The target was a plant O-methyltransferase dimerisation domain-containing protein, possibly just one domain of it.

Target sequence: MTEADRTYMHLMIFKILSSTKGRVSVKQIHKAIEPNMRISIRSLQRYLNGLVTWGLVAKDGETPQGFTLTATAKLLFLDLAKGIEH

Starting minibinder sequence: SIDKVELYERALEELGKRNPEIEKKYRGKLERKLKEIEESGLSEEEKRRKKIYAAALILVQAISEYIEAQ

Predicted starting complex, target first:
Amino acid sequence: MTEADRTYMHLMIFKILSSTKGRVSVKQIHKAIEPNMRISIRSLQRYLNGLVTWGLVAKDGETPQGFTLTATAKLLFLDLAKGIEH
Amino acid sequence: SIDKVELYERALEELGKRNPEIEKKYRGKLERKLKEIEESGLSEEEKRRKKIYAAALILVQAISEYIEAQ
């Protein structure tokens, strides 16, 4: 993946998780990202698990696995997902 | 409110405890970008907003590179 692709994926994950009430599954995230970026569900799960390790995303342990933003991620990145307008 | 540039710099330092080479790369990028913004002709408020955005984006890039390297 290019740096631009990783950055886009990261921002889309935060946007989706911040704009959705409650938990979001990997399939829901994948569906939202796929129109603009080709990524496998396996790669997306790996990336989400990395974000969990970093304390930016939390798992709920349900089936299917749900994901949410942590308070830390909201503090650091919520405004970034909105962007700077031109 | 909270000084977000400092928060992003501390997060980058935490990343460096796990991967010093990624921290070094993105700290260099951050320092160059912050200098570029400081030397711009923008108002102090616009400089502050751009610094926050740049630091956040660079932290995203650093974390994403760290995760991919694992």

Every structure and outcome described here was predicted by computation, and none was measured.

## Candidate 1: K29R

The substitution K29R, in the binder's second helix, made the modelled interaction stronger. Lysine had formed a salt bridge with target E3, and arginine kept it. Elsewhere, binder E65 gained a salt bridge with target R6, while binder Q61 drew back from E3. Arginine's longer reach and broader charged group may have suited this cluster of charges better. K29R became part of the parent sequence, the design on which further substitutions were made.

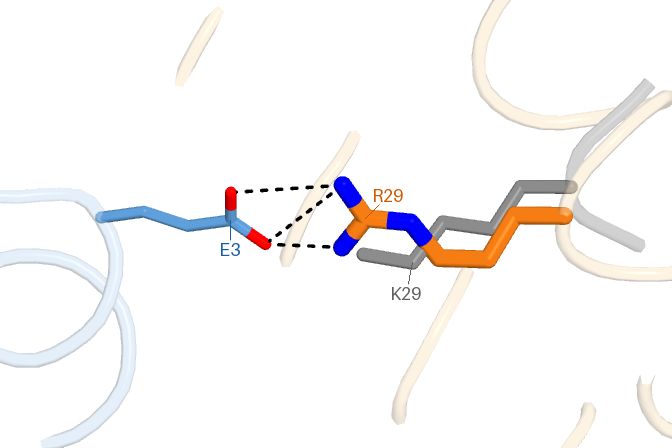
K29R beside target E3, with the old side chain in gray, the new one in orange and the target residue in blue. In every panel, a dashed line is a polar contact in that particular model; some don't hold up in repeat predictions, and the text doesn't count them.

## Candidate 2: I67L

Predicted binding was weaker with I67L, in the third helix. Isoleucine had rested against target Y47, G50, L51 and W54. Leucine kept the first three but lost W54, as did binder I63. The two side chains are equal in size and branch at different carbons, so shape probably mattered at this hydrophobic patch. The parent sequence kept I67.

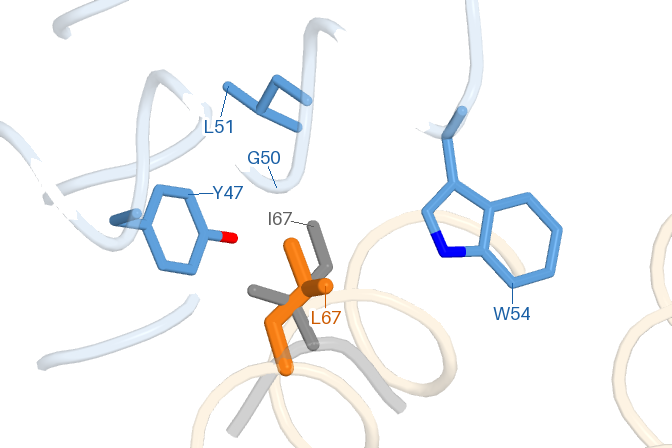
I67L with target Y47, G50, L51 and W54.

## Candidate 3: S64E

The calculation strongly disfavored S64E, also in the third helix. The small serine had fitted against target R6 and Y47, whereas the glutamate variant could not be placed reliably on the target. A nearby arginine might seem to invite an acidic partner, but there may have been too little room here for a larger, charged group and the water it holds. Serine was retained.

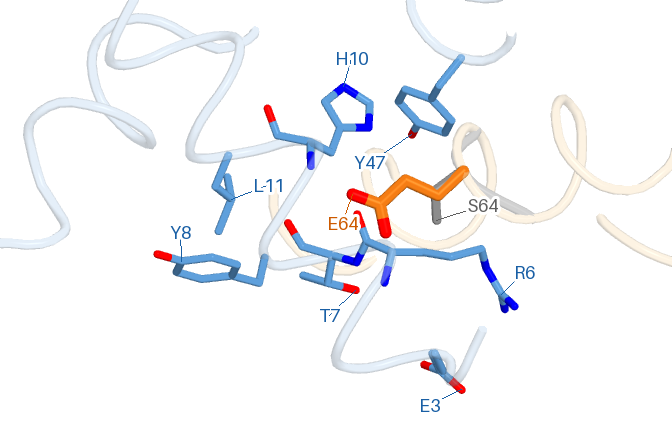
S64E laid onto the earlier design's pose, among target residues including R6, H10 and Y47.

## Candidate 4: Y66K

Y66K, near the end of the third helix, was predicted to destabilize the complex and was dropped. Lysine still lay against target W54, as tyrosine had. Around it, binder V60 and I63 lost target H10, and I63 also lost W54, while binder Q61 and S64 picked up target T7 and H10, respectively. Binder E65 came close to the like charge of target E3. A flexible, charged chain was plausibly a poorer partner for the tryptophan than a ring at this position.

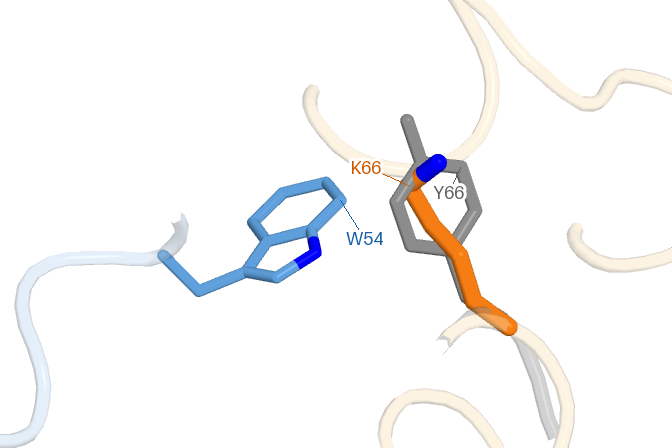
Y66K next to target W54.

## Candidate 5: L57A

With L57A, in the third helix, the modelled interaction became much weaker. Leucine had only grazed target T7, L11 and L80, yet the alanine variant had no dependable binding arrangement. Such light contacts hardly explained so large a loss. Leucine may have supported the binder's own helical bundle or filled space beneath the interface, and it stayed in the parent sequence.

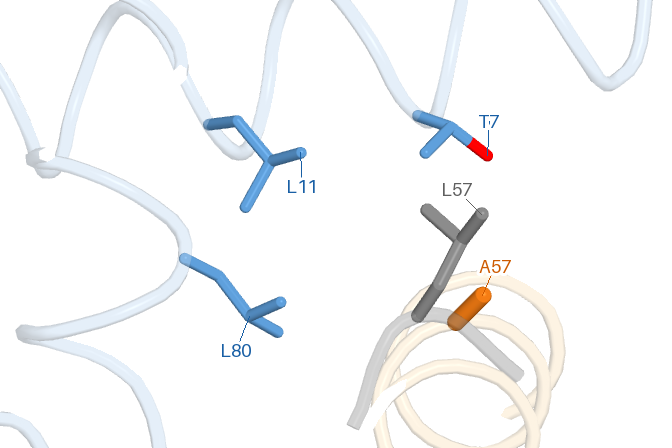
L57A with target T7, L11 and L80.

## Candidate 6: I63R

Predicted binding fell sharply with I63R. This third-helix isoleucine had nestled against target H10, W54 and L56, and with arginine the calculation found no convincing placement for the binder. Burying a charge among aromatic and aliphatic side chains is usually costly, which was a likely cause here. The substitution was discarded.

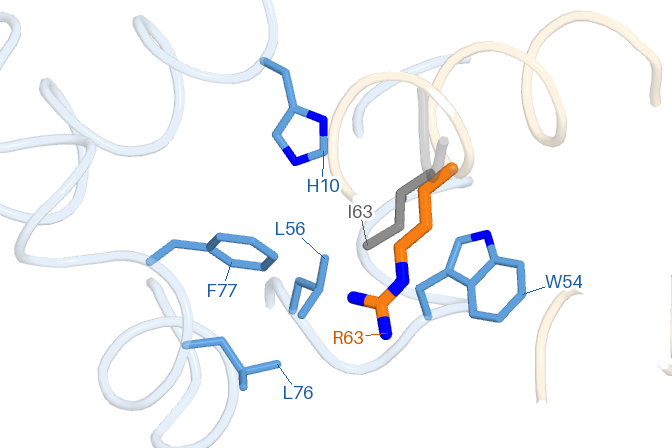
I63R among target H10, W54, L56, L76 and F77.

## Candidate 7: A56L

A56L, in the binder's third helix, left predicted binding essentially unchanged. Alanine had touched target L80, and leucine reached both L80 and F77. Binder A11, V60 and Q61 gained contacts with target L76, F14 and T7, respectively. However, binder Y53 lost L80, and binder L59 and V60 lost F77. The larger side chain seemed to take over surface that its neighbours had already covered, so gains and losses may have cancelled. It was not carried forward.

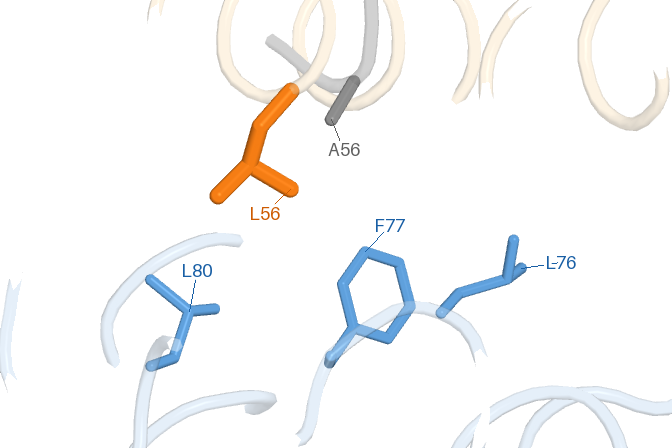
A56L near target L76, F77 and L80.

## Candidate 8: S64D

The modelled interaction got weaker with S64D. Serine's fit against target R6 and Y47 gave way to a complex too uncertain for its contacts to be read. The shorter aspartate was penalized less than glutamate had been, but both results suggested that this site preferred a small, neutral side chain to an acid. The parent sequence again kept serine.

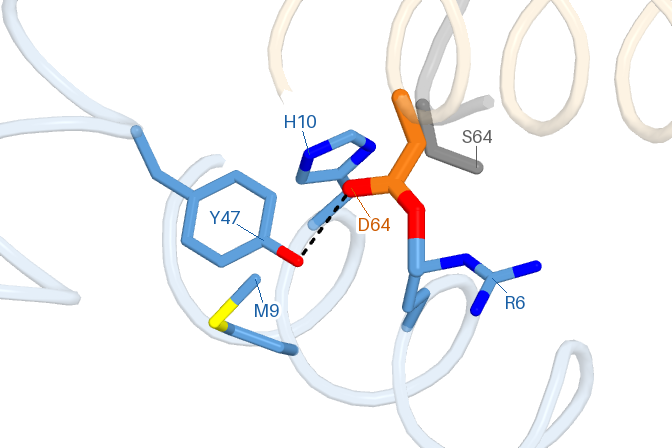
S64D with target R6, M9, H10 and Y47.

## Candidate 9: E65I

E65I, in the third helix, was disfavored by the calculation and set aside. Glutamate had formed a salt bridge with target R6, which isoleucine merely brushed. Binder V60 also shifted from target L11 to T7. A bulky, branched hydrophobic residue may have been ill suited to this polar spot, where it found little to pack against in exchange for the lost charge pair.

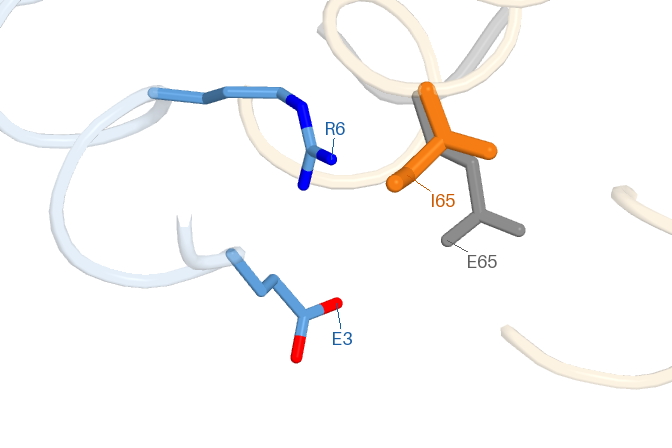
E65I beside target E3 and R6.

## Candidate 10: Q61H

Q61H weakened predicted binding. The third-helix glutamine had made only glancing contact with target E3 and T7, whereas histidine pressed against both and formed a hydrogen bond to T7. Those added contacts did not explain the result. One possible cost was that binder E65 moved near target E3, bringing two negative charges together. Glutamine was kept.

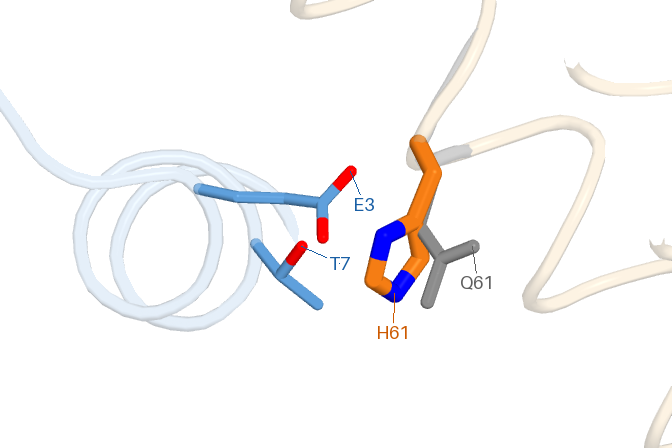
Q61H with target E3 and T7.

## Candidate 11: Y66H

Y66H was predicted to stabilize the complex. Histidine preserved tyrosine's packing against target W54 and added a hydrogen bond to it. Binder L57, Q61 and S64 gained contacts with target L80, T7 and H10, respectively, while binder V60 and I63 lost H10 and I63 lost W54.

The same losses had accompanied Y66K, so they could not account for the opposite outcomes. More likely, histidine helped by offering the tryptophan both a compact ring and a polar partner. Y66H joined K29R in the parent sequence.

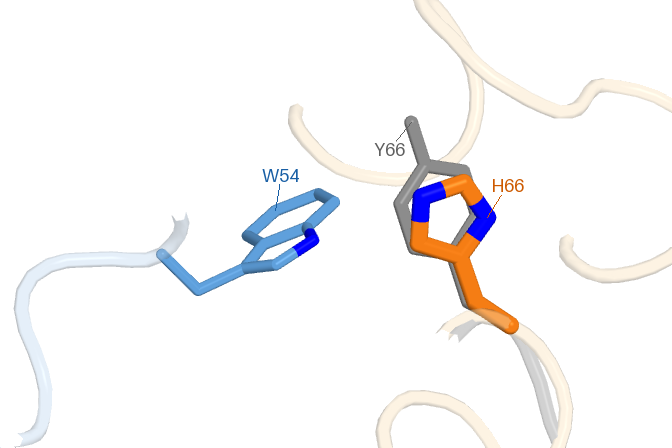
Y66H next to target W54.

## Candidate 12: A56L

On the parent sequence that now carried H66, A56L made the modelled interaction weaker. Alanine had only skimmed target L76, F77 and L80, and leucine settled against the last two. Binder K4 gained a salt bridge with target D79, and binder A11 and V60 reached target L76 and H10. Against that, binder Y53 and L57 lost L80, and binder L59 lost F77.

Leucine again appeared to displace its neighbours, this time including the newly engaged L57, which may explain why a formerly neutral substitution now carried a cost. Alanine stayed.

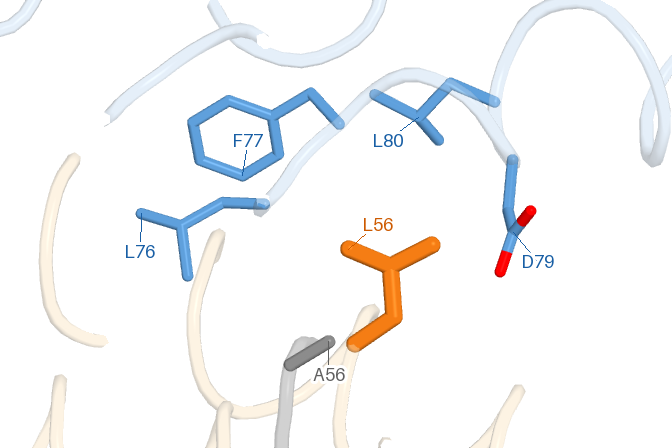
A56L with target L76, F77, D79 and L80.

## Candidate 13: E68Q

The calculation disfavored E68Q, near the binder's C terminus. Glutamate had lain against target R6 and Y47 and made a hydrogen bond to Y47, whereas glutamine kept only the R6 contact. Several other third-helix contacts were rearranged, with binder S64 moving from target H10 to Y47. Since the two side chains are similar in size, the charged carboxylate, a stronger hydrogen-bond acceptor, was probably what counted. E68 was retained.

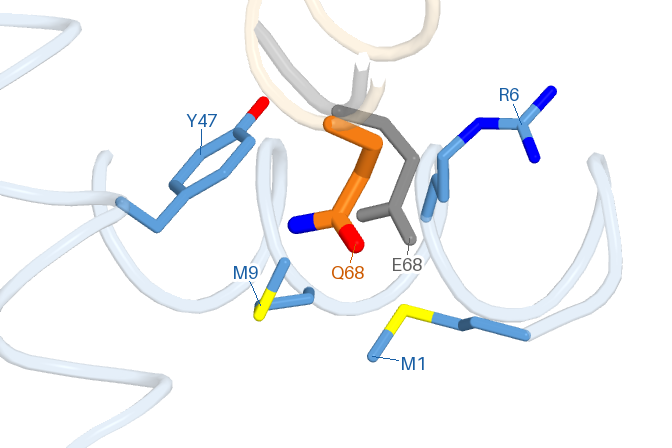
E68Q among target M1, R6, M9 and Y47.

## Candidate 14: R18A

R18A, in the first helix, was predicted to destabilize the complex greatly and was rejected. Arginine had lain against target W54, which alanine could scarcely reach. Binder L57 and E68 also lost their packing with target L80 and Y47, although binder K4 and A56 gained contacts with target D79 and L80. Arginine's flat, charged end can stack on an aromatic ring, and removing such an interaction may have caused the drop.

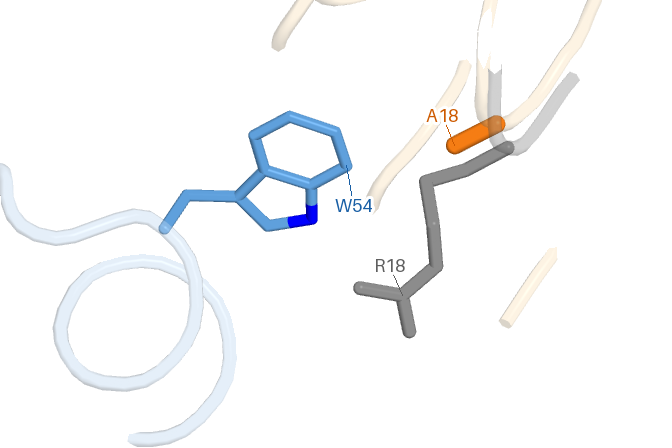
R18A beside target W54.

## Candidate 15: E65A

Predicted binding was stronger with E65A. Glutamate had formed a salt bridge with target R6 but also sat near the negative charge of target E3. Alanine gave up both and only lightly touched R6. Binder Y26 gained packing against E3, while binder E68 lost its packing against target Y47.

Relief from repulsion may have outweighed the lost salt bridge. Isoleucine had also removed the charge, on an earlier parent sequence, and been disfavored, so alanine's small size and preference for helices probably mattered too. E65A was carried forward with K29R and Y66H.

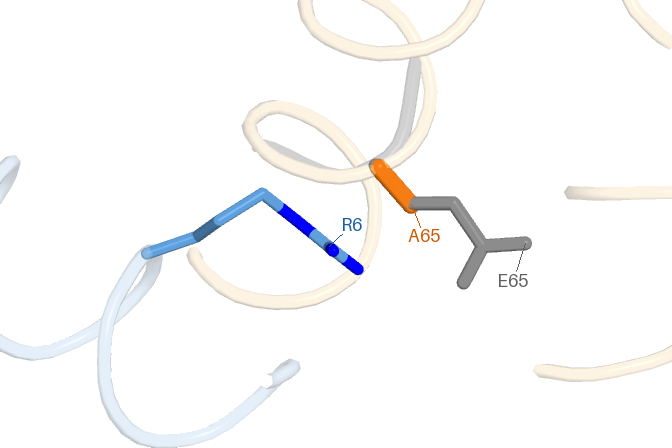
E65A near target R6.

## Candidate 16: R29N

R29N weakened the modelled interaction. Arginine's salt bridge with target E3 disappeared, and the shorter, neutral asparagine made no lasting contact with the target. Together with the first candidate, this suggested that position 29 needed both length and positive charge. The parent sequence kept arginine.

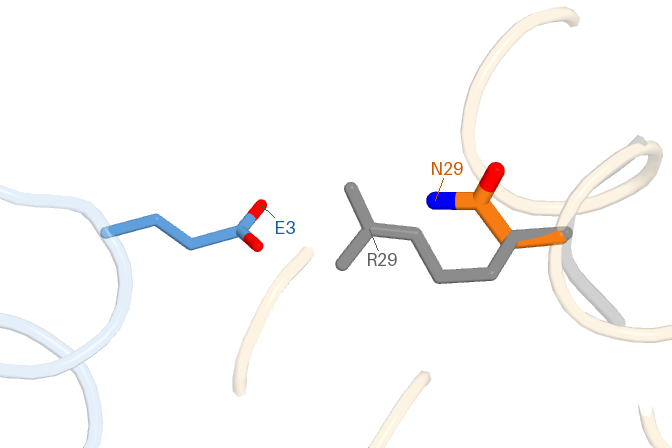
R29N with target E3.

## Candidate 17: R18K

With R18K, predicted binding was far weaker. Lysine retained the positive charge and still touched target W54. Elsewhere, binder E68 lost its hydrogen bond to target Y47, and target H10 exchanged contact with binder S64 for V60 and I63. These shifts did not clearly explain the size of the loss. Since alanine had also fared badly, arginine's flat guanidinium group seemed to matter more than charge alone, and R18 stayed.

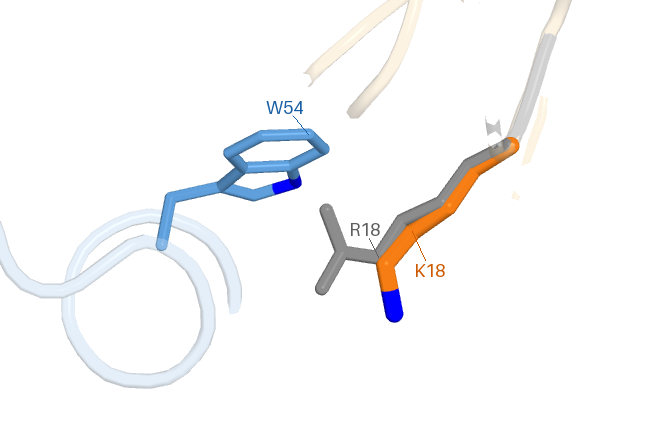
R18K next to target W54.

## Candidate 18: A11F

The calculation favored A11F, in the first helix. Alanine had made no consistent contact with the target, whereas phenylalanine reached target W54, L56 and L76. Unlike leucine at binder position 56, it added contacts without costing its neighbours any, which suggested that the ring filled a vacant hydrophobic space. The substitution was kept.

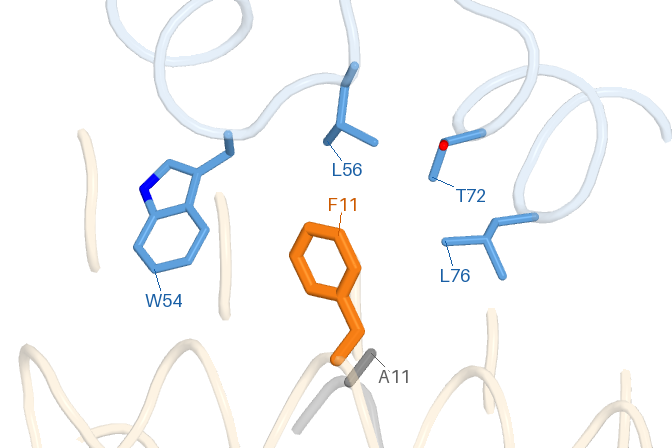
A11F among target W54, L56, T72 and L76.

## The final design and what the predictions favored

The best design overall carried A11F+K29R+E65A+Y66H. Its predicted binding was far stronger than that of the starting design, and its interface was modelled with confidence.

Final sequence: SIDKVELYERFLEELGKRNPEIEKKYRGRLERKLKEIEESGLSEEEKRRKKIYAAALILVQAISAHIEAQ

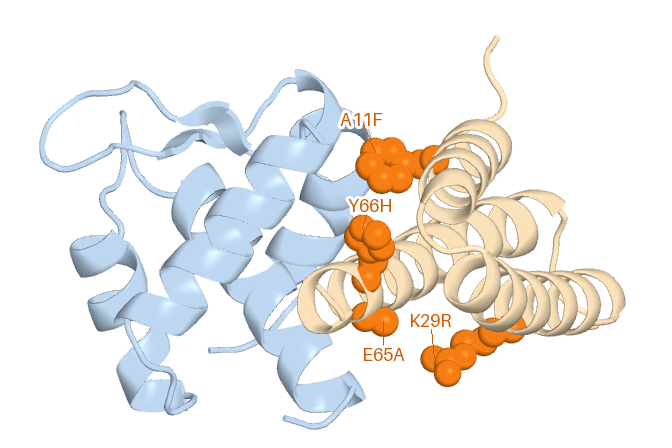
The whole final complex, with the target in pale blue, the binder in pale orange and the side chains of A11F+K29R+E65A+Y66H as orange spheres.

The predictions favored a binder that surrounded target W54 and covered the hydrophobic surface beside it. The binder's first helix supplied an aromatic ring at position 11, leucine at 15 and specifically arginine at 18, while its third helix added a hydrogen-bonding histidine at 66. Hydrophobic binder residues L59, V60 and I63 covered target F77, and binder I67 fitted against target Y47, G50 and L51. Leucine was strongly preferred to alanine at binder position 57 despite its sparse contacts.

On the polar side, the calculation favored arginine at binder position 29 to pair with target E3, and glutamate at 68, which in the final model formed a hydrogen bond to target Y47 and a salt bridge with target R46. Small, neutral residues did best at binder positions 64 and 65.

The changes to avoid in the binder, by these predictions, were a buried charge at 63, an acid at 64, and shortening R18 or L57. Added bulk at 56, 61 or 65 brought no benefit, and even conservative substitutions such as R18K, I67L and E68Q were disfavored. Extra hydrophobic bulk was favored where it reached the target without displacing existing contacts.